# A nanobody against a dinitrogenase iron-molybdenum cofactor biosynthesis domain

The binder covers a patch of strands, loops and helix ends beside the target's N terminus, where hydrophobic side chains lie close to acidic ones. The target is a dinitrogenase iron-molybdenum cofactor biosynthesis domain-containing protein from Planctomycetota, possibly just one domain of it.

Target sequence: MKVAIPHWQGRVSPVFDVAGNVMIVEINGGVEQSRQDVVFDVEEPQVRAARLAETGADVLVCGAISWPLEMAVSAAGIEVIPQTCGDVEGVLAAFIDGRLSQGAFLMPGCCGRRRRSRVRRRRGRP

Starting nanobody: DVQLQASGGGSVQAGGSLRLSCVASQNISRFFKMGWYRQVPGSQRERVALIRREVPVYAGSVEGRFTISRDNAKNSIYLQMNNLKPEDSAVYYCRAVLYGDYWGQGTQVTVSS

Structure prediction before any mutation:
Amino acid sequence: MKVAIPHWQGRVSPVFDVAGNVMIVEINGGVEQSRQDVVFDVEEPQVRAARLAETGADVLVCGAISWPLEMAVSAAGIEVIPQTCGDVEGVLAAFIDGRLSQGAFLMPGCCGRRRRSRVRRRRGRP
Amino acid sequence: DVQLQASGGGSVQAGGSLRLSCVASQNISRFFKMGWYRQVPGSQRERVALIRREVPVYAGSVEGRFTISRDNAKNSIYLQMNNLKPEDSAVYYCRAVLYGDYWGQGTQVTVSS
Repeated sequence: MKVAIPHWQGRVSPVFDVAGNVMIVEINGGVEQSRQDVVFDVEEPQVRAARLAETGADVLVCGAISWPLEMAVSAAGIEVIPQTCGDVEGVLAAFIDGRLSQGAFLMPGCCGRRRRSRVRRRRGRP
Repeated sequence: DVQLQASGGGSVQAGGSLRLSCVASQNISRFFKMGWYRQVPGSQRERVALIRREVPVYAGSVEGRFTISRDNAKNSIYLQMNNLKPEDSAVYYCRAVLYGDYWGQGTQVTVSS
């Protein structure tokens, strides 16, 4: 499987929409097999998502991501794990170990102030 | 440990139908996605269809003919293959994605013209 991690200077990029470099890591049997950097020089969401899909990425681990881009990436069959920050190697190790979804990597300060989530506060919706 | 058991392959005439099944040993709602891949000898595996949550994605060559679905209660995904063509002949594999890959054993599909 392949995981994509936008990065800059050894850290997960704060905003995927404008990230220039994406590390693509191939994982088999819980072990990293290879990695490569892919340069992203386009900002249009549909084009950026198509470029990501061409890498064969199965999962995108990123910081902030705009709604249009998240929708485009998800429509290409890529799972998005947003609002992640920290050292790229630490984030990658946590992903491989299945620890990334734990609260240690939900970094509000890294990804800026998260907007008030409506998904938990529901009224008149199922 | 995740085990995937694929079944439902066989031989059919062109224009015929088959339904593949993949049963997981764990709750399939935990996976980021599941899907079907196929391989002919001498080629790389190619993606046929995947389902993420309840949203399917298809390869262009099978869109409109194949339908992927999931049944969480049975820990299963399915591939309904209609209007089969000789070029659909391959070994079909189911895949589940989490923090790594899980693959089922292949099931052979053979379409005669």

All structures and binding outcomes here are computed, not measured. Numbering is sequential along each chain rather than by an antibody scheme. Each mutant is built on the working design, the best so far, and compared with it.

## The CDR loops around target M1, D58 and E79

The first mutant changes D to W at position 101 in CDR3, where the aspartate rests against target M1 and hydrogen-bonds to its backbone. With this substitution, predicted affinity is far lower. No reliable pose emerges, perhaps because tryptophan cannot accept that hydrogen bond.

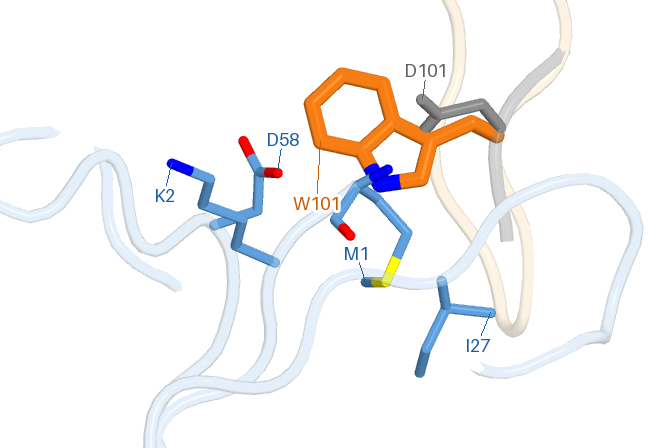
D to W at position 101, overlaid on the earlier pose near target M1 and D58, with the old side chain gray, the new one orange and target residues blue. These views use one predicted model apiece and draw its polar contacts as dashes; the discussion ignores those that don't recur across predictions.

Next come F to W at position 32 in CDR1 and V to K at position 97 in CDR3. F32 lies against target V59, E79 and I81, while V97 grazes M1 and D58. The target is predicted to be bound far worse than by the working design. The placement is uncertain, and either the larger ring or the new charge could be responsible.

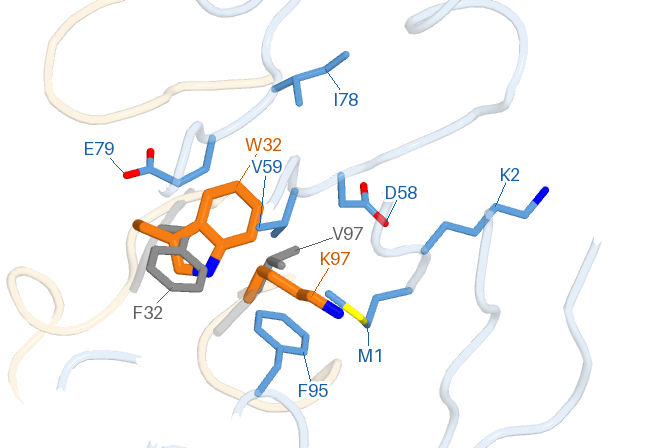
F to W at position 32 and V to K at position 97, overlaid on the earlier pose near target D58, V59 and E79.

Another pair combines R to Q at position 52 in CDR2 with D to I at position 101. The old residues make a salt bridge to target E79 and the hydrogen bond to M1, respectively. For predicted binding, the pair is strongly detrimental. There is no dependable pose, and the two effects cannot be separated.

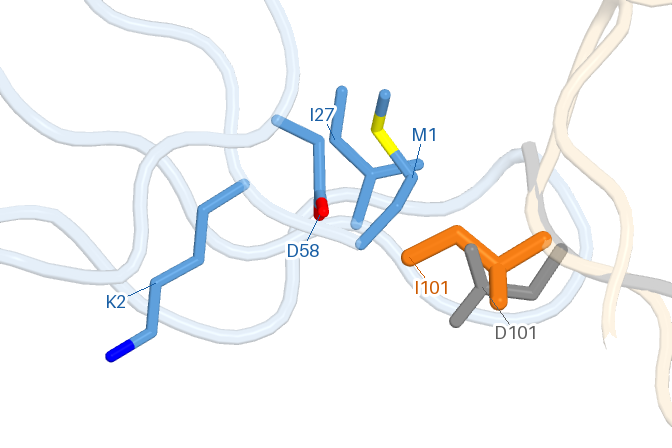
D to I at position 101, overlaid on the earlier pose near target M1 and D58.

L to D at position 98 replaces a CDR3 leucine that only brushes target M1 and F95. Once it is in the sequence, expected affinity is lower. The pose becomes uncertain, and such faint original contacts do little to explain why.

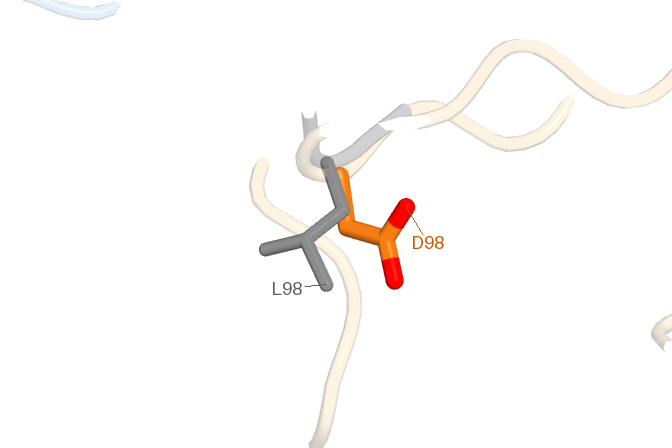
L to D at position 98, with no target residue close enough to be drawn.

F to N at position 32 removes the ring lying on target V59, E79 and I81. The modelled mutant binds far worse than the working design and has no settled pose. A small polar amide probably covers the valine and isoleucine poorly.

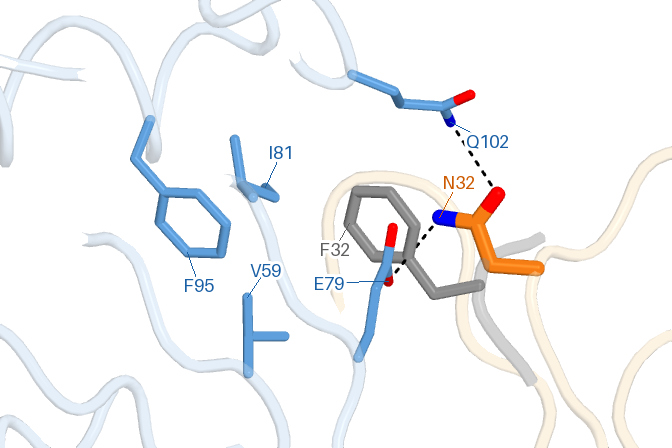
F to N at position 32, near target V59, E79, I81 and F95.

V to T at position 97 comes with G to D at position 100. Both old residues lightly touch target M1, and V97 also grazes D58. Together the substitutions are highly detrimental to predicted binding. Without a trustworthy pose, neither can be singled out.

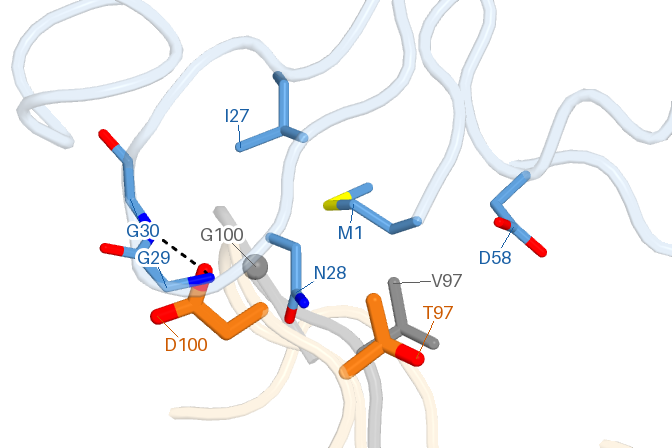
V to T at position 97 and G to D at position 100, near target M1, G29 and D58.

K to R at position 33 alters a CDR1 lysine that forms a salt bridge with target D58 and a hydrogen bond to the G77 backbone. With arginine in place, computed affinity is far lower. No convincing pose remains. Since the charge is preserved, the site probably depends on lysine's reach and compact tip.

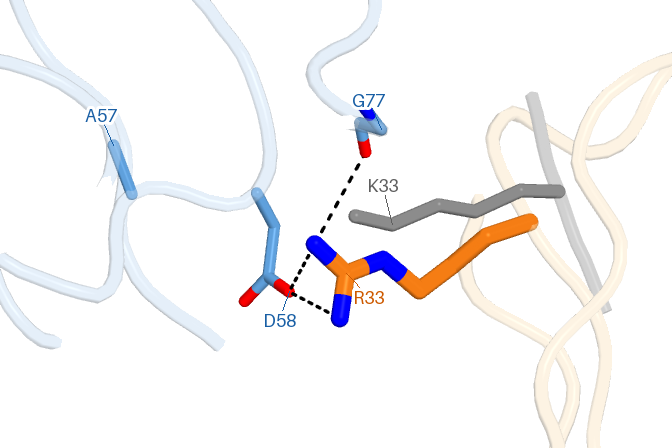
K to R at position 33, near target A57, D58 and G77.

F to D at position 32 and R to K at position 52 change the ring on target V59 and I81 and the salt-bridge partner of E79. The target is expected to be bound far worse than by the working design, still the starting sequence. The pose is unresolved. An acid near E79 may be unfavorable, but its effect is not isolated.

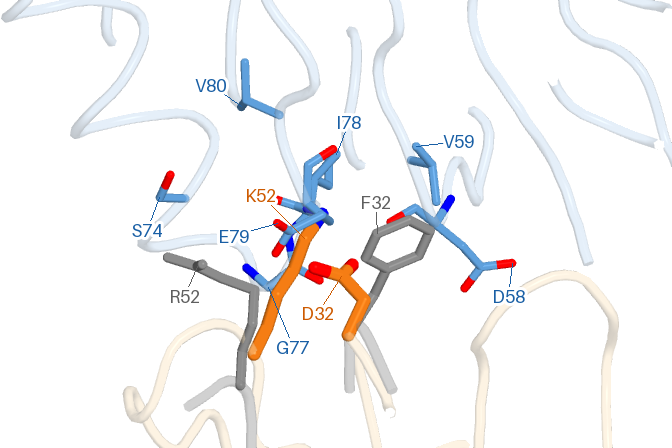
F to D at position 32 and R to K at position 52, overlaid on the earlier pose near target V59 and E79.

R to L at position 52, made alone, removes the arginine that lies on target E79 and pairs with its charge. For predicted binding, it is strongly beneficial, and this mutant becomes the working design. L52 sits against target S74 and G77, and binder R53 now packs against E79. In CDR3, Y99 gains backbone-to-backbone hydrogen bonds with target G29 and G30 but leaves G98, while D101 loses M1. Leucine probably fits this helix end more snugly, letting the whole binder settle differently.

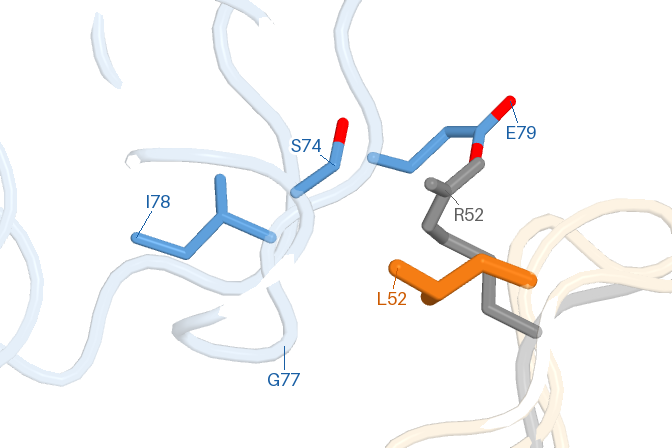
R to L at position 52, near target S74, G77, I78 and E79.

D to Y at position 101 replaces an aspartate that now sits close to the like charge of target D58. Once tyrosine is present, predicted affinity is higher, and it is carried forward with L52. Y101 lies against M1 and D58 and hydrogen-bonds to D58, plausibly turning repulsion into attraction. Binder F32 also reaches M1, although the salt bridges from binder R53 to E79 and binder R95 to D58 disappear. Tryptophan was tried before L52 shifted the contacts, so the two rings are not directly comparable.

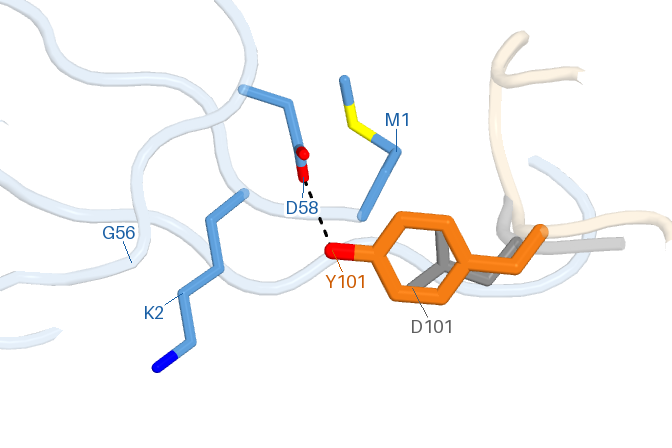
D to Y at position 101, near target M1, K2 and D58.

## CDR2 and the target stretch from S74 to E79

K to G at position 33 is paired with L to R at position 52. K33 holds target D58 and G77, and L52 covers S74, G77 and I78. The target is predicted to be bound far worse than by the working design. No clear pose forms, which fits losing both the lysine's bonds and the favored leucine.

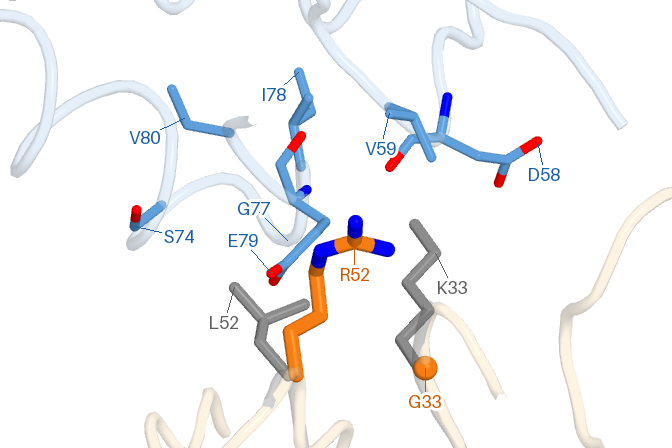
K to G at position 33 and L to R at position 52, overlaid on the earlier pose near target D58, G77 and E79.

R to Y at position 53 replaces an arginine that lies along target E79 and makes a backbone hydrogen bond with it. For modelled binding, this is severely detrimental. The pose is uncertain, but a rigid, neutral ring may suit this acidic neighbor less than a flexible, positive chain.

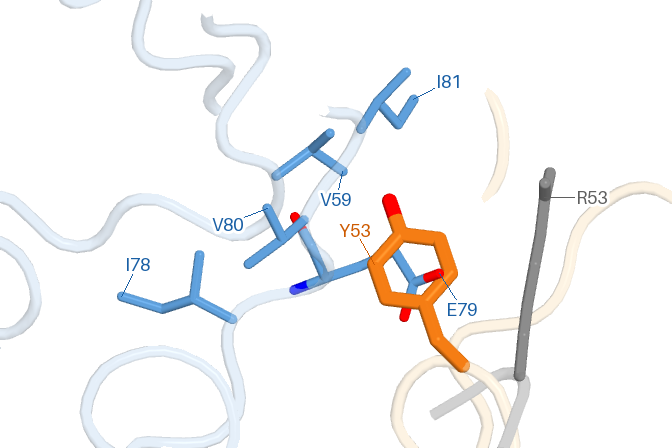
R to Y at position 53, overlaid on the earlier pose near target E79 and I81.

L to V at position 52 shortens the side chain covering target S74, G77 and I78. With valine, expected affinity is lower. V52 touches G77 and E79 but misses S74 and I78. Binder R53 trades its backbone hydrogen bond for a salt bridge to E79, and F32 loses target I81. Hydrophobicity alone seems insufficient without leucine's reach.

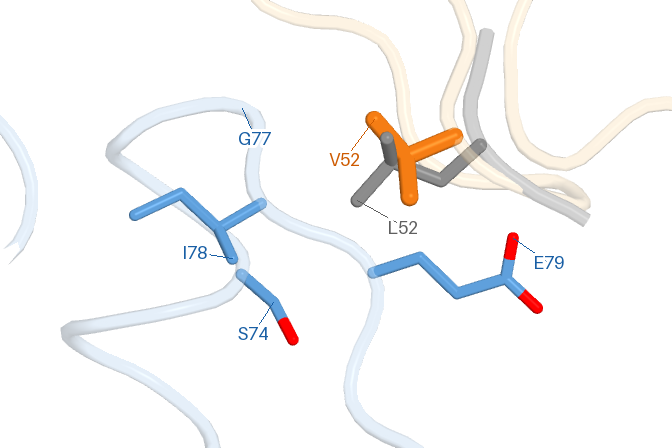
L to V at position 52, near target S74, G77, I78 and E79.

## The target's G29 loop and neighboring strands

G to D at position 100, now alone, adds a side chain where glycine skims target M1, I27, N28 and G29. The target is predicted to be bound about as well as by the working design, which stays unchanged. D100 hydrogen-bonds to the G29 backbone, a gain perhaps offset by the cost of stripping water from the acid.

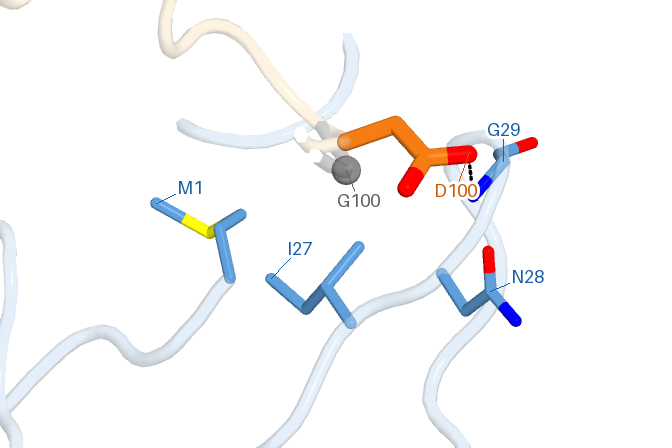
G to D at position 100, near target M1, I27, N28 and G29.

F to Y at position 32 comes with R to K at position 53. F32 now contacts target M1, V59, I81 and F95, while R53 lies along E79. For computed binding, the pair is detrimental. Y32 gives up M1 and touches E79, and K53 keeps the packing on E79 without the backbone hydrogen bond. Either loss could matter.

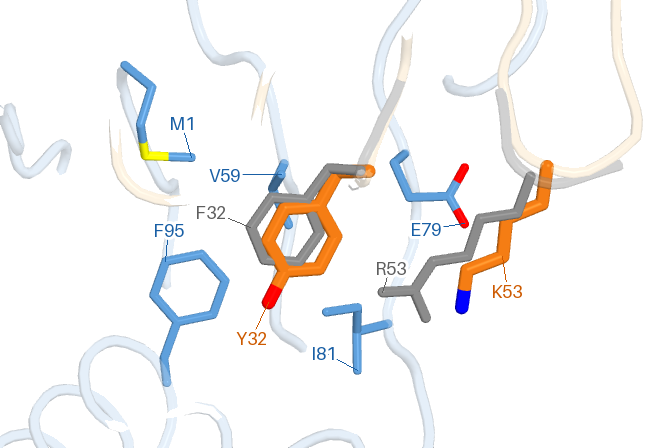
F to Y at position 32 and R to K at position 53, near target M1, V59, E79, I81 and F95.

P to A at position 56 in CDR2 is combined with G to D at position 100. The proline has no lasting target contact, and the glycine skims the G29 loop. With both in the sequence, predicted affinity is higher, and both are kept. D100 hydrogen-bonds to the G29 backbone and rests against that residue, while A56 makes no steady contact. Since D100 alone was neutral, the gain probably involves A56, perhaps through loop flexibility, though the contacts do not explain it.

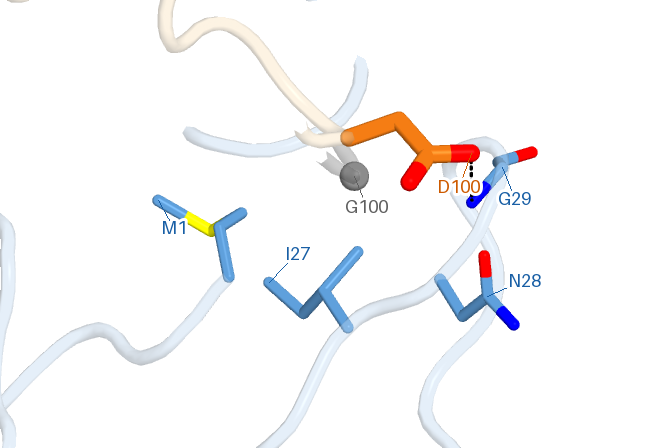
G to D at position 100, near target M1, I27, N28 and G29.

## The interface as a whole

The best design carries L52, A56, D100 and Y101. It is predicted to bind far better than the start, with a confidently modelled interface.

Final nanobody: DVQLQASGGGSVQAGGSLRLSCVASQNISRFFKMGWYRQVPGSQRERVALILREVAVYAGSVEGRFTISRDNAKNSIYLQMNNLKPEDSAVYYCRAVLYDYYWGQGTQVTVSS

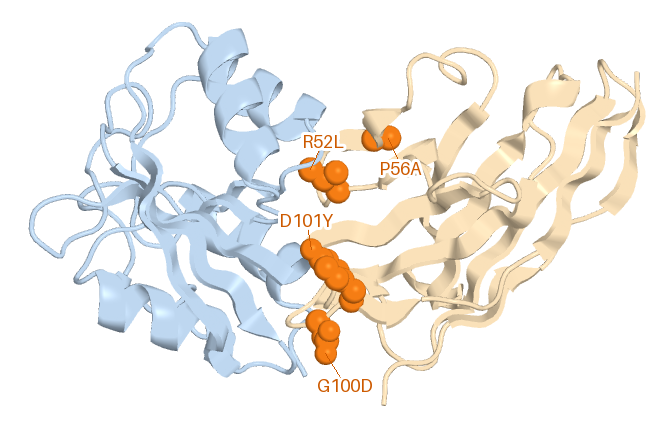
The final complex, with the target pale blue, the binder pale orange and side chains that differ from the start as orange spheres.

The predictions favor phenylalanine at binder position 32 over target M1, V59, I81 and F95, and lysine at 33 bridging D58 and G77. In CDR2, they favor leucine at 52 against S74, G77 and I78, and arginine at 53 along E79. In CDR3, the unvaried Y99 pairs its backbone with G29 and G30 and rests on F95 and I96, while Y101 offers D58 a neutral hydrogen-bond partner. D100 is favored only alongside A56.

They disfavor a small polar residue at 32, arginine at 33, arginine or the shorter valine at 52, tyrosine at 53, and aspartate at 98 or, with L52 present, at 101. Apart from the K33 salt bridge, close fit and hydrogen bonds appear to count for more on this surface than additional charge pairs.